A nanobody against a YcgL domain-containing protein

The starting design was a 121-residue nanobody modelled against a YcgL domain-containing protein from Marinobacter guineae. Every structure and binding effect here was computed, and none was measured.

Target sequence: MTHHFAVCTNNEGFEASLEPRKLYQVVEDEAAASHGMMRIIDESGEDYLYPAQLFTRLELPETLEKQLSDVA

Starting nanobody: QVQLQESGGGLVQAGGSLRLSCAASGTTSGIDSMGWYRQAPGKEREFVAAIFRNGGTYYADSVKGRFTISRDNAKNTVYLQMNSLKPEDTAVYYCAVLVWDSSRSGYDDYWGQGTQVTVSS

Backbone model:
């Protein structure tokens, strides 16, 4: 299973760029992960670093993950 | 390459304050996040605080309300103001940065040497 999406569960300190309960695409990045951060494609369409604690990674059925990836 | 120079550590009594500094030099245009981590003897290194390119800040629960991270963009320097220090805050504190590498569309990380903070009861 891949975890290409995460839900924002907390936007404290990042209210201008993240909305709670919203789904965001994750770009895997080893250095970011080792620092407790996630690369997130936000509302601008660009990826940015965020604290990983603001999100919960989603384990999605393969068909749904493909549908969400294709819409983007 | 980015080089990090930490300063400001030392010995302080519980309830006291310290201000840590970390100056970045070298190829600094790609620096995205700057942060602080700490490691006490016999424990794993843990996150303390970070400041992000968009100005957002994030703190570990154990330091929230007592520590404040900030940076001076003109000096490429990140600070950690540590107030109401407890003996449990005793650790080596490390500065770290994530730097964007456009050639591989990913981040590289760089770490400082560490500075000792000792809080006596």
């Amino acid at each position: 299973m891949t975890h290409h999406f995460a839900v924002c569960t907390n936007n404290e300190g990042f209210e201008a760029s993240l909305e709670p309960r919203k789904l965001y695409q994750v770009v895997e990045d080893e250095a970011a992960a080792s620092h407790g951060m996630m690369r997130i494609i936000d509302e601008s369409g660009e990826d940015y670093l965020y604290p990983a604690q603001l999100f919960t990674r989603l384990e999605l059925p393969e068909t749904l993950e493909k549908q969400l990836s294709d819409v983007a | 390459q980015v080089q990090l120079q930490e300063s400001g550590g030392g010995l302080v009594q519980a309830g006291g304050s310290l201000r840590l500094s970390c100056a970045a030099s070298g190829t600094t245009s790609g620096i995205d996040s700057m942060g602080w981590y700490r490691q006490a003897p016999g424990k794993e290194r843990e996150f303390v605080a970070a400041i992000f390119r968009n100005g957002g800040t994030y703190y570990a629960d154990s330091v929230k309300g007592r520590f404040t991270i900030s940076r001076d963009n003109a000096k490429n320097t990140v600070y950690l103001q540590m107030n109401s220090l407890k003996p449990e805050d005793t650790a080596v504190y490390y500065c770290a940065v994530l730097v964007w590498d456009s050639s591989r569309s990913g981040y590289d990380d760089y770490w400082g040497q560490g500075t000792q903070v000792t809080v006596s009861s």

Residues are numbered sequentially along each chain, without an antibody numbering scheme. The binder's CDR2 lay across target F14 and the strand from Y48 to P51, while D32 and S33 in CDR1 touched target L49 and M37. CDR3 reached target D29, R39 and the helix spanning A31 to H35, where framework residues Y37 and W111 joined it. Each candidate made swaps in the binder and was compared with the current lead, initially this design.

The first candidate, F52→Y + Y58→S in CDR2, was predicted to stabilize the complex and became the current lead. Tyrosine kept the phenylalanine's contacts with target F14, M37, L49, Y50 and P51. Serine still touched target P51 but let go of Q53 and L54. Neither swap could be credited alone.

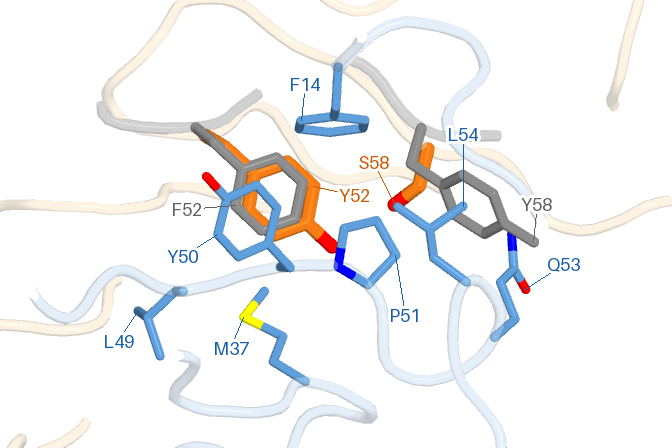
F52→Y + Y58→S by target F14, M37 and P51, with old side chains gray, new ones orange and target residues blue. In every panel, a dashed line is a polar contact in that particular model; only those that persist from model to model count as bonds in the text.

With T28→I + Y52→F + S58→Y + S105→R, the modelled interface deteriorated. Binder position 28 had no steady contact either way, and R105 kept the backbone hydrogen bond to target R39. Undoing the earlier CDR2 pair may have cost something, as may placing arginine near arginine.

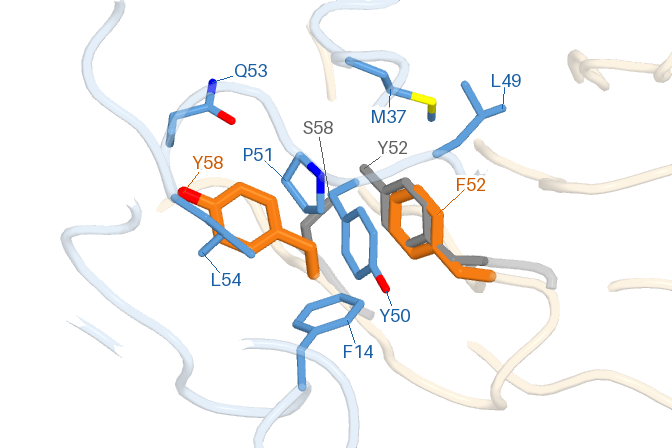
Y52→F and S58→Y near target F14, P51 and Q53.

Y52→F + L98→H came out far behind in the prediction, with no reliable binding arrangement. Phenylalanine had fitted before, so suspicion fell on the polar histidine in CDR3, where leucine had packed against target A31, H35, M37 and L49.

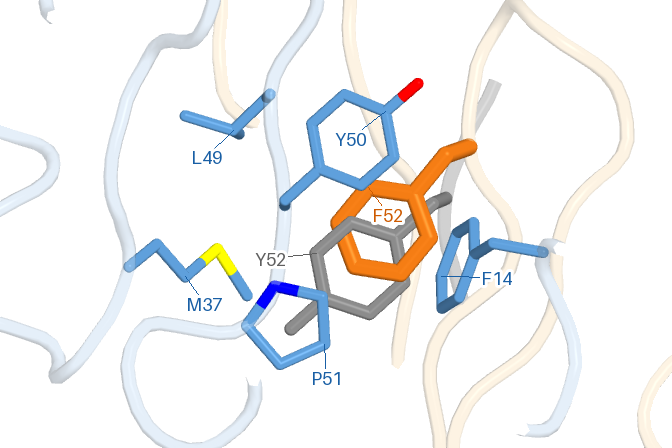
Y52→F beside target F14, M37 and L49.

D32→N + T57→N + D108→S + D109→A was expected to hurt greatly, and the model could not place the binder with confidence. Alanine could not make D109's side-chain hydrogen bond to target H35, but removing three negative charges at once left the cause unclear.

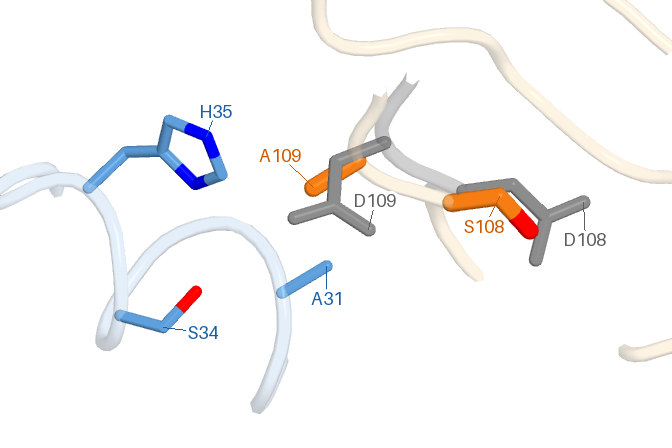
D109→A and D108→S near target A31, S34 and H35.

G56→A in CDR2 left the prediction essentially unchanged and was not kept. The added methyl packed against target G13 and F14, which glycine had only grazed, and binder N54 gained a hydrogen bond to the G13 backbone. Extra contacts did not guarantee a gain.

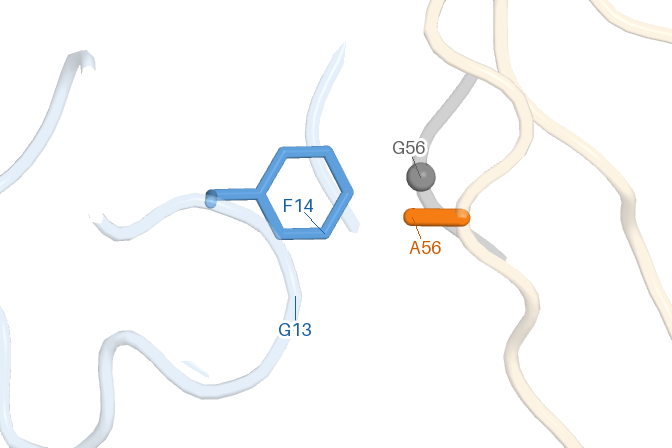
G56→A next to target G13 and F14.

S33→P + Y52→T was predicted to destabilize the complex severely, leaving its geometry uncertain. Threonine was probably too small to cover the hydrophobic patch under Y52, and proline may have distorted CDR1 where serine had touched target M37.

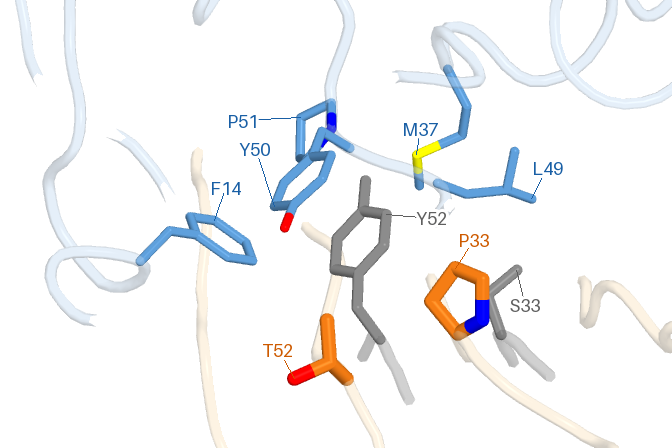
Y52→T and S33→P near target F14, M37 and L49.

The modelled interface improved with N54→V, which became the current lead. Asparagine at this CDR2 position had packed only against target F14, whereas valine also reached Y48 and Y50. A compact nonpolar side chain plausibly suited these aromatic rings better than a polar amide.

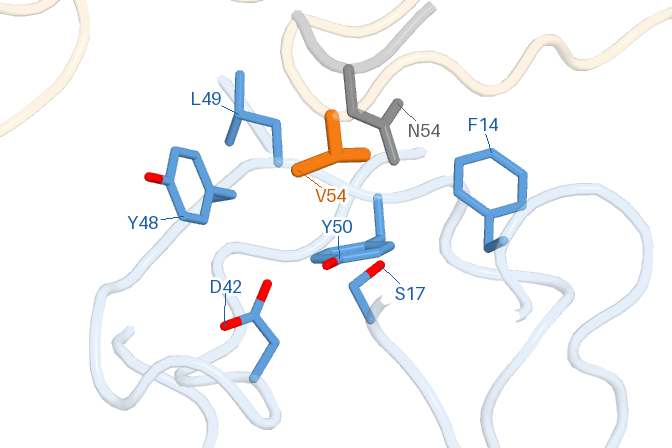
N54→V among target F14, Y48 and Y50.

R53→Q + Y107→V came out level in the prediction and was set aside. Glutamine still packed on target Y48. In CDR3, valine kept the backbone hydrogen bond to target D29 but traded packing on D29, R39 and L49 for A31 and A32. Binder D32 gained a salt bridge to target R39 while S105 lost its hydrogen bond there, so the changes may have cancelled.

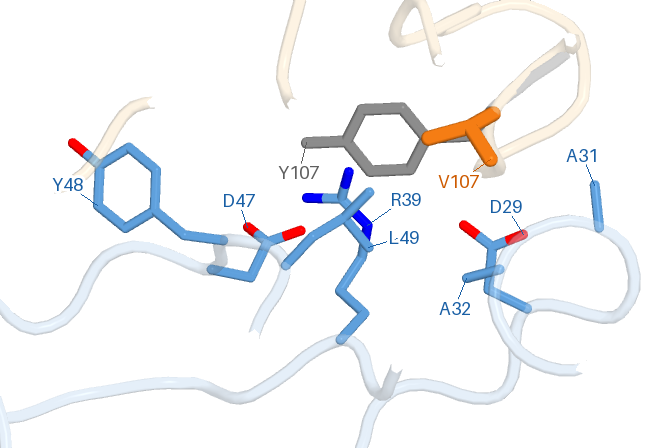
Y107→V near target D29, A31, A32 and R39.

D109→R was expected to hurt badly, and no dependable pose emerged. This CDR3 aspartate had packed against target H35 and hydrogen-bonded to it. Arginine is longer, positive and a donor rather than an acceptor, so it probably could not preserve that pairing.

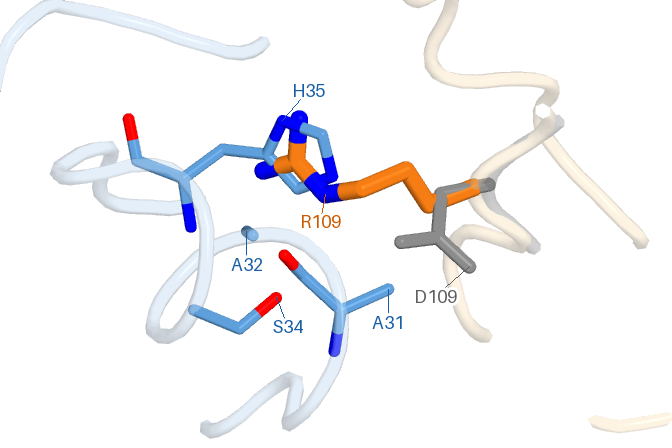
D109→R laid onto the earlier design's pose, by target S34 and H35.

V54→I + L98→W fell behind in the prediction. Isoleucine additionally reached target S17, and tryptophan hydrogen-bonded to the target A31 backbone. However, binder D32 and S33 lost their packing, and Y37 lost a hydrogen bond to target H35. The added bulk may have pushed neighbouring residues away.

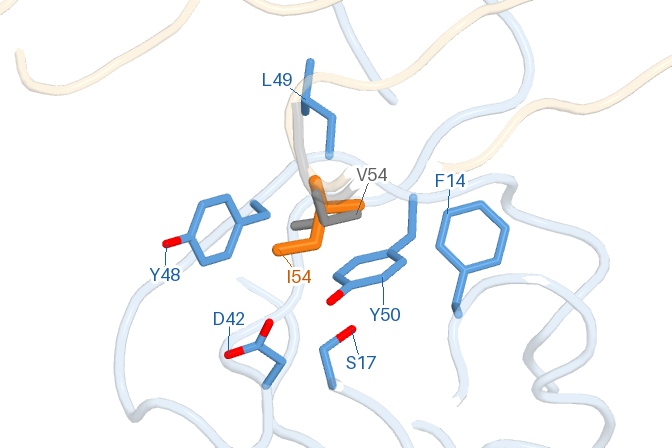
V54→I near target F14, S17, Y48 and Y50.

On its own, L98→H was predicted to destabilize the complex strongly. Histidine hydrogen-bonded to target D29 but left H35 and M37. Binder Y37 also lost target H35, and W100 lost R39, although D32 gained a salt bridge there. Polar bonds apparently could not replace the leucine's snug fit.

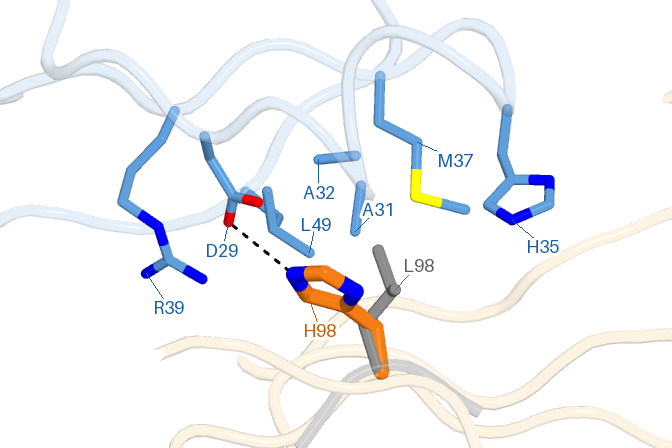
L98→H among target D29, H35, M37 and L49.

S33→T in CDR1 made no appreciable predicted difference, so serine stayed. Threonine kept the contact with target M37 and added L49, suggesting room for a methyl group but little reward.

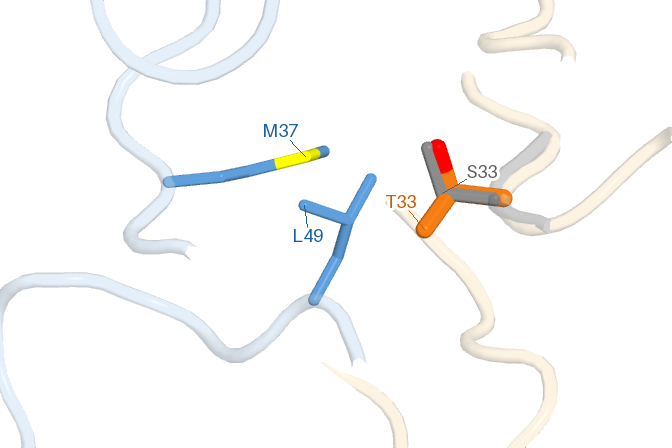
S33→T beside target M37 and L49.

Under Y52→K + R53→K + S105→E + Y107→E, the modelled interface deteriorated sharply and no trustworthy placement remained. Lysine put a charge on the target's hydrophobic patch, and E107 would have sat near the like-charged target D29. Either could have contributed.

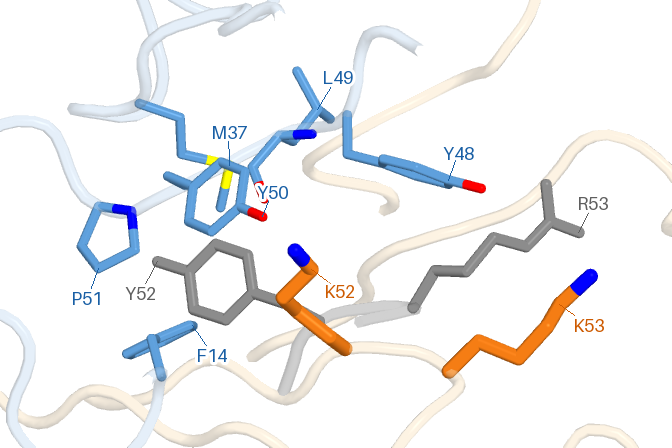
Y52→K and R53→K laid onto the earlier design's pose, by target F14, Y48 and L49.

A50→G + G56→D + S58→N + G106→P finished far behind in the prediction, without a credible docked structure. Apart from S58 on target P51, these residues had only brushed the target, so contacts explained little. Replacing flexible glycines may have strained the loops.

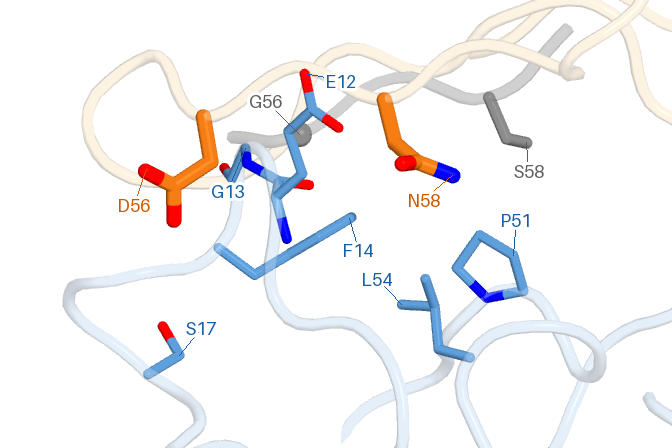
S58→N and G56→D near target E12, F14 and P51.

D109→Q was predicted to destabilize the complex greatly, again leaving the pose unresolved. Glutamine can form hydrogen bonds, so aspartate's charge, short reach or both probably mattered beside target H35.

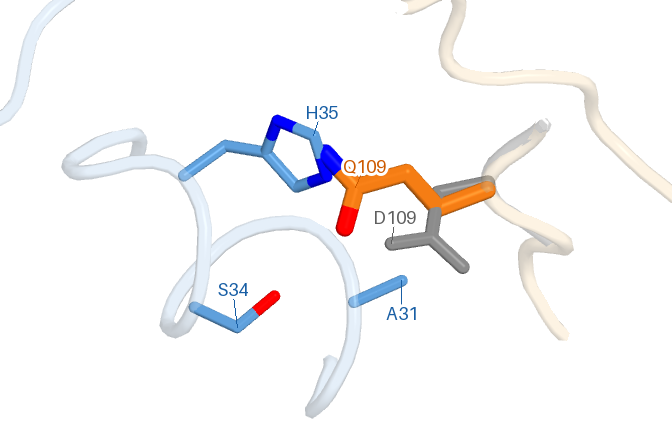
D109→Q laid onto the earlier design's pose, near target A31 and H35.

D32→M + V54→Y was expected to hurt considerably, and the model settled on no convincing arrangement. Tyrosine may have crowded the space valine filled among target F14, Y48 and Y50, while methionine removed a charge from CDR1 beside target L49. Their effects could not be separated.

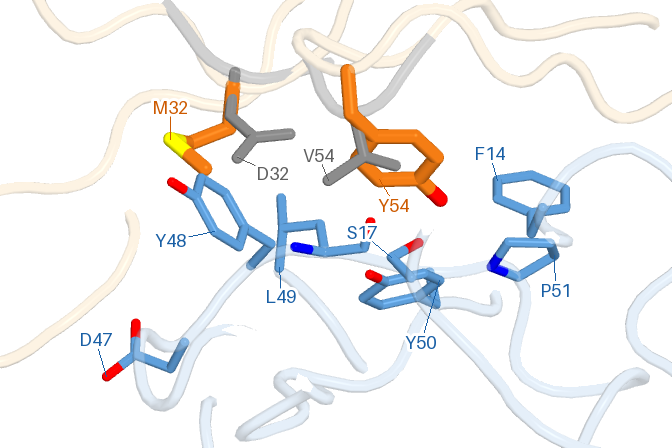
V54→Y and D32→M laid onto the earlier design's pose, by target F14, Y48 and L49.

The modelled interface deteriorated markedly with S33→D + Y52→F + G106→S + Y107→W. Aspartate shifted from target M37 to L49, placing a charge against nonpolar surface, and tryptophan lost the backbone hydrogen bond to target D29. F52 kept its contacts and S106 made no steady ones. Binder D32, L98 and W100 each lost packing, suggesting a wider disturbance.

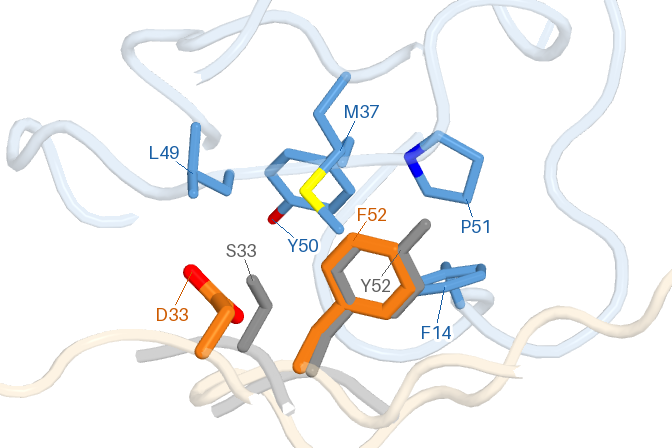
Y52→F and S33→D near target F14, M37 and L49.

T28→I + R53→Q + G106→S + Y107→V came out ahead in the prediction and became the current lead. V107 kept the backbone hydrogen bond to target D29 and packed on A31, A32 and L49. S106 packed against target D29, and binder D32 again formed a salt bridge to R39 as S105 lost its bond. Since R53→Q + Y107→V had been neutral, the gain apparently needed one or both additional swaps. S106 was the likelier contributor, because I28 made no steady contact.

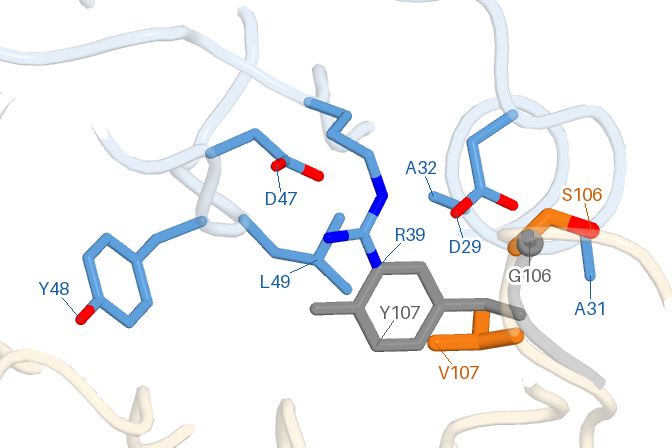
Y107→V and G106→S near target D29, A31, A32 and L49.

That candidate was the best overall, far ahead of the start in the prediction and with a confidently modelled interface. It carried T28→I + F52→Y + R53→Q + N54→V + Y58→S + G106→S + Y107→V.

Final nanobody: QVQLQESGGGLVQAGGSLRLSCAASGTISGIDSMGWYRQAPGKEREFVAAIYQVGGTSYADSVKGRFTISRDNAKNTVYLQMNSLKPEDTAVYYCAVLVWDSSRSSVDDYWGQGTQVTVSS

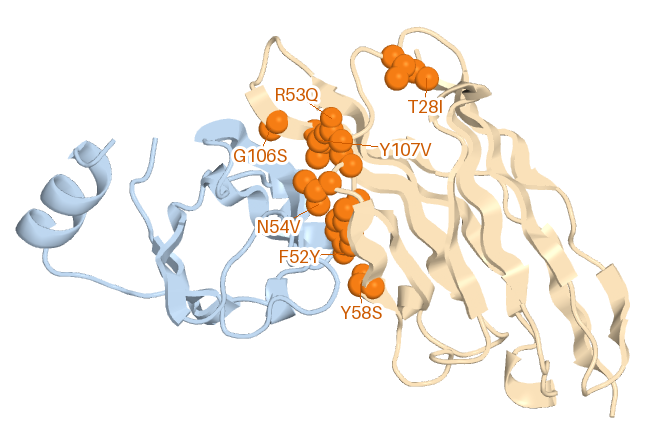
The final complex, with the target pale blue, the binder pale orange and side chains that differ from the start as orange spheres.

Against this target, the predictions favor an aromatic ring at binder position 52 over target F14, M37 and L49 to P51, with a compact hydrophobic residue such as valine at 54. They favor leucine at 98 against target H35, M37 and L49, and aspartate at 109 paired with H35, which binder Y37 and W111 also flank. In the best combination, binder S106 and V107 met target D29, binder D32 paired with target R39, and positions 33 and 58 stayed small and uncharged.

The predictions most clearly disfavor histidine at binder position 98 and arginine or glutamine at 109. On weaker evidence from combined swaps, they also argue against small or charged residues at 52, large rings at 54 and 98, and proline or aspartate at 33.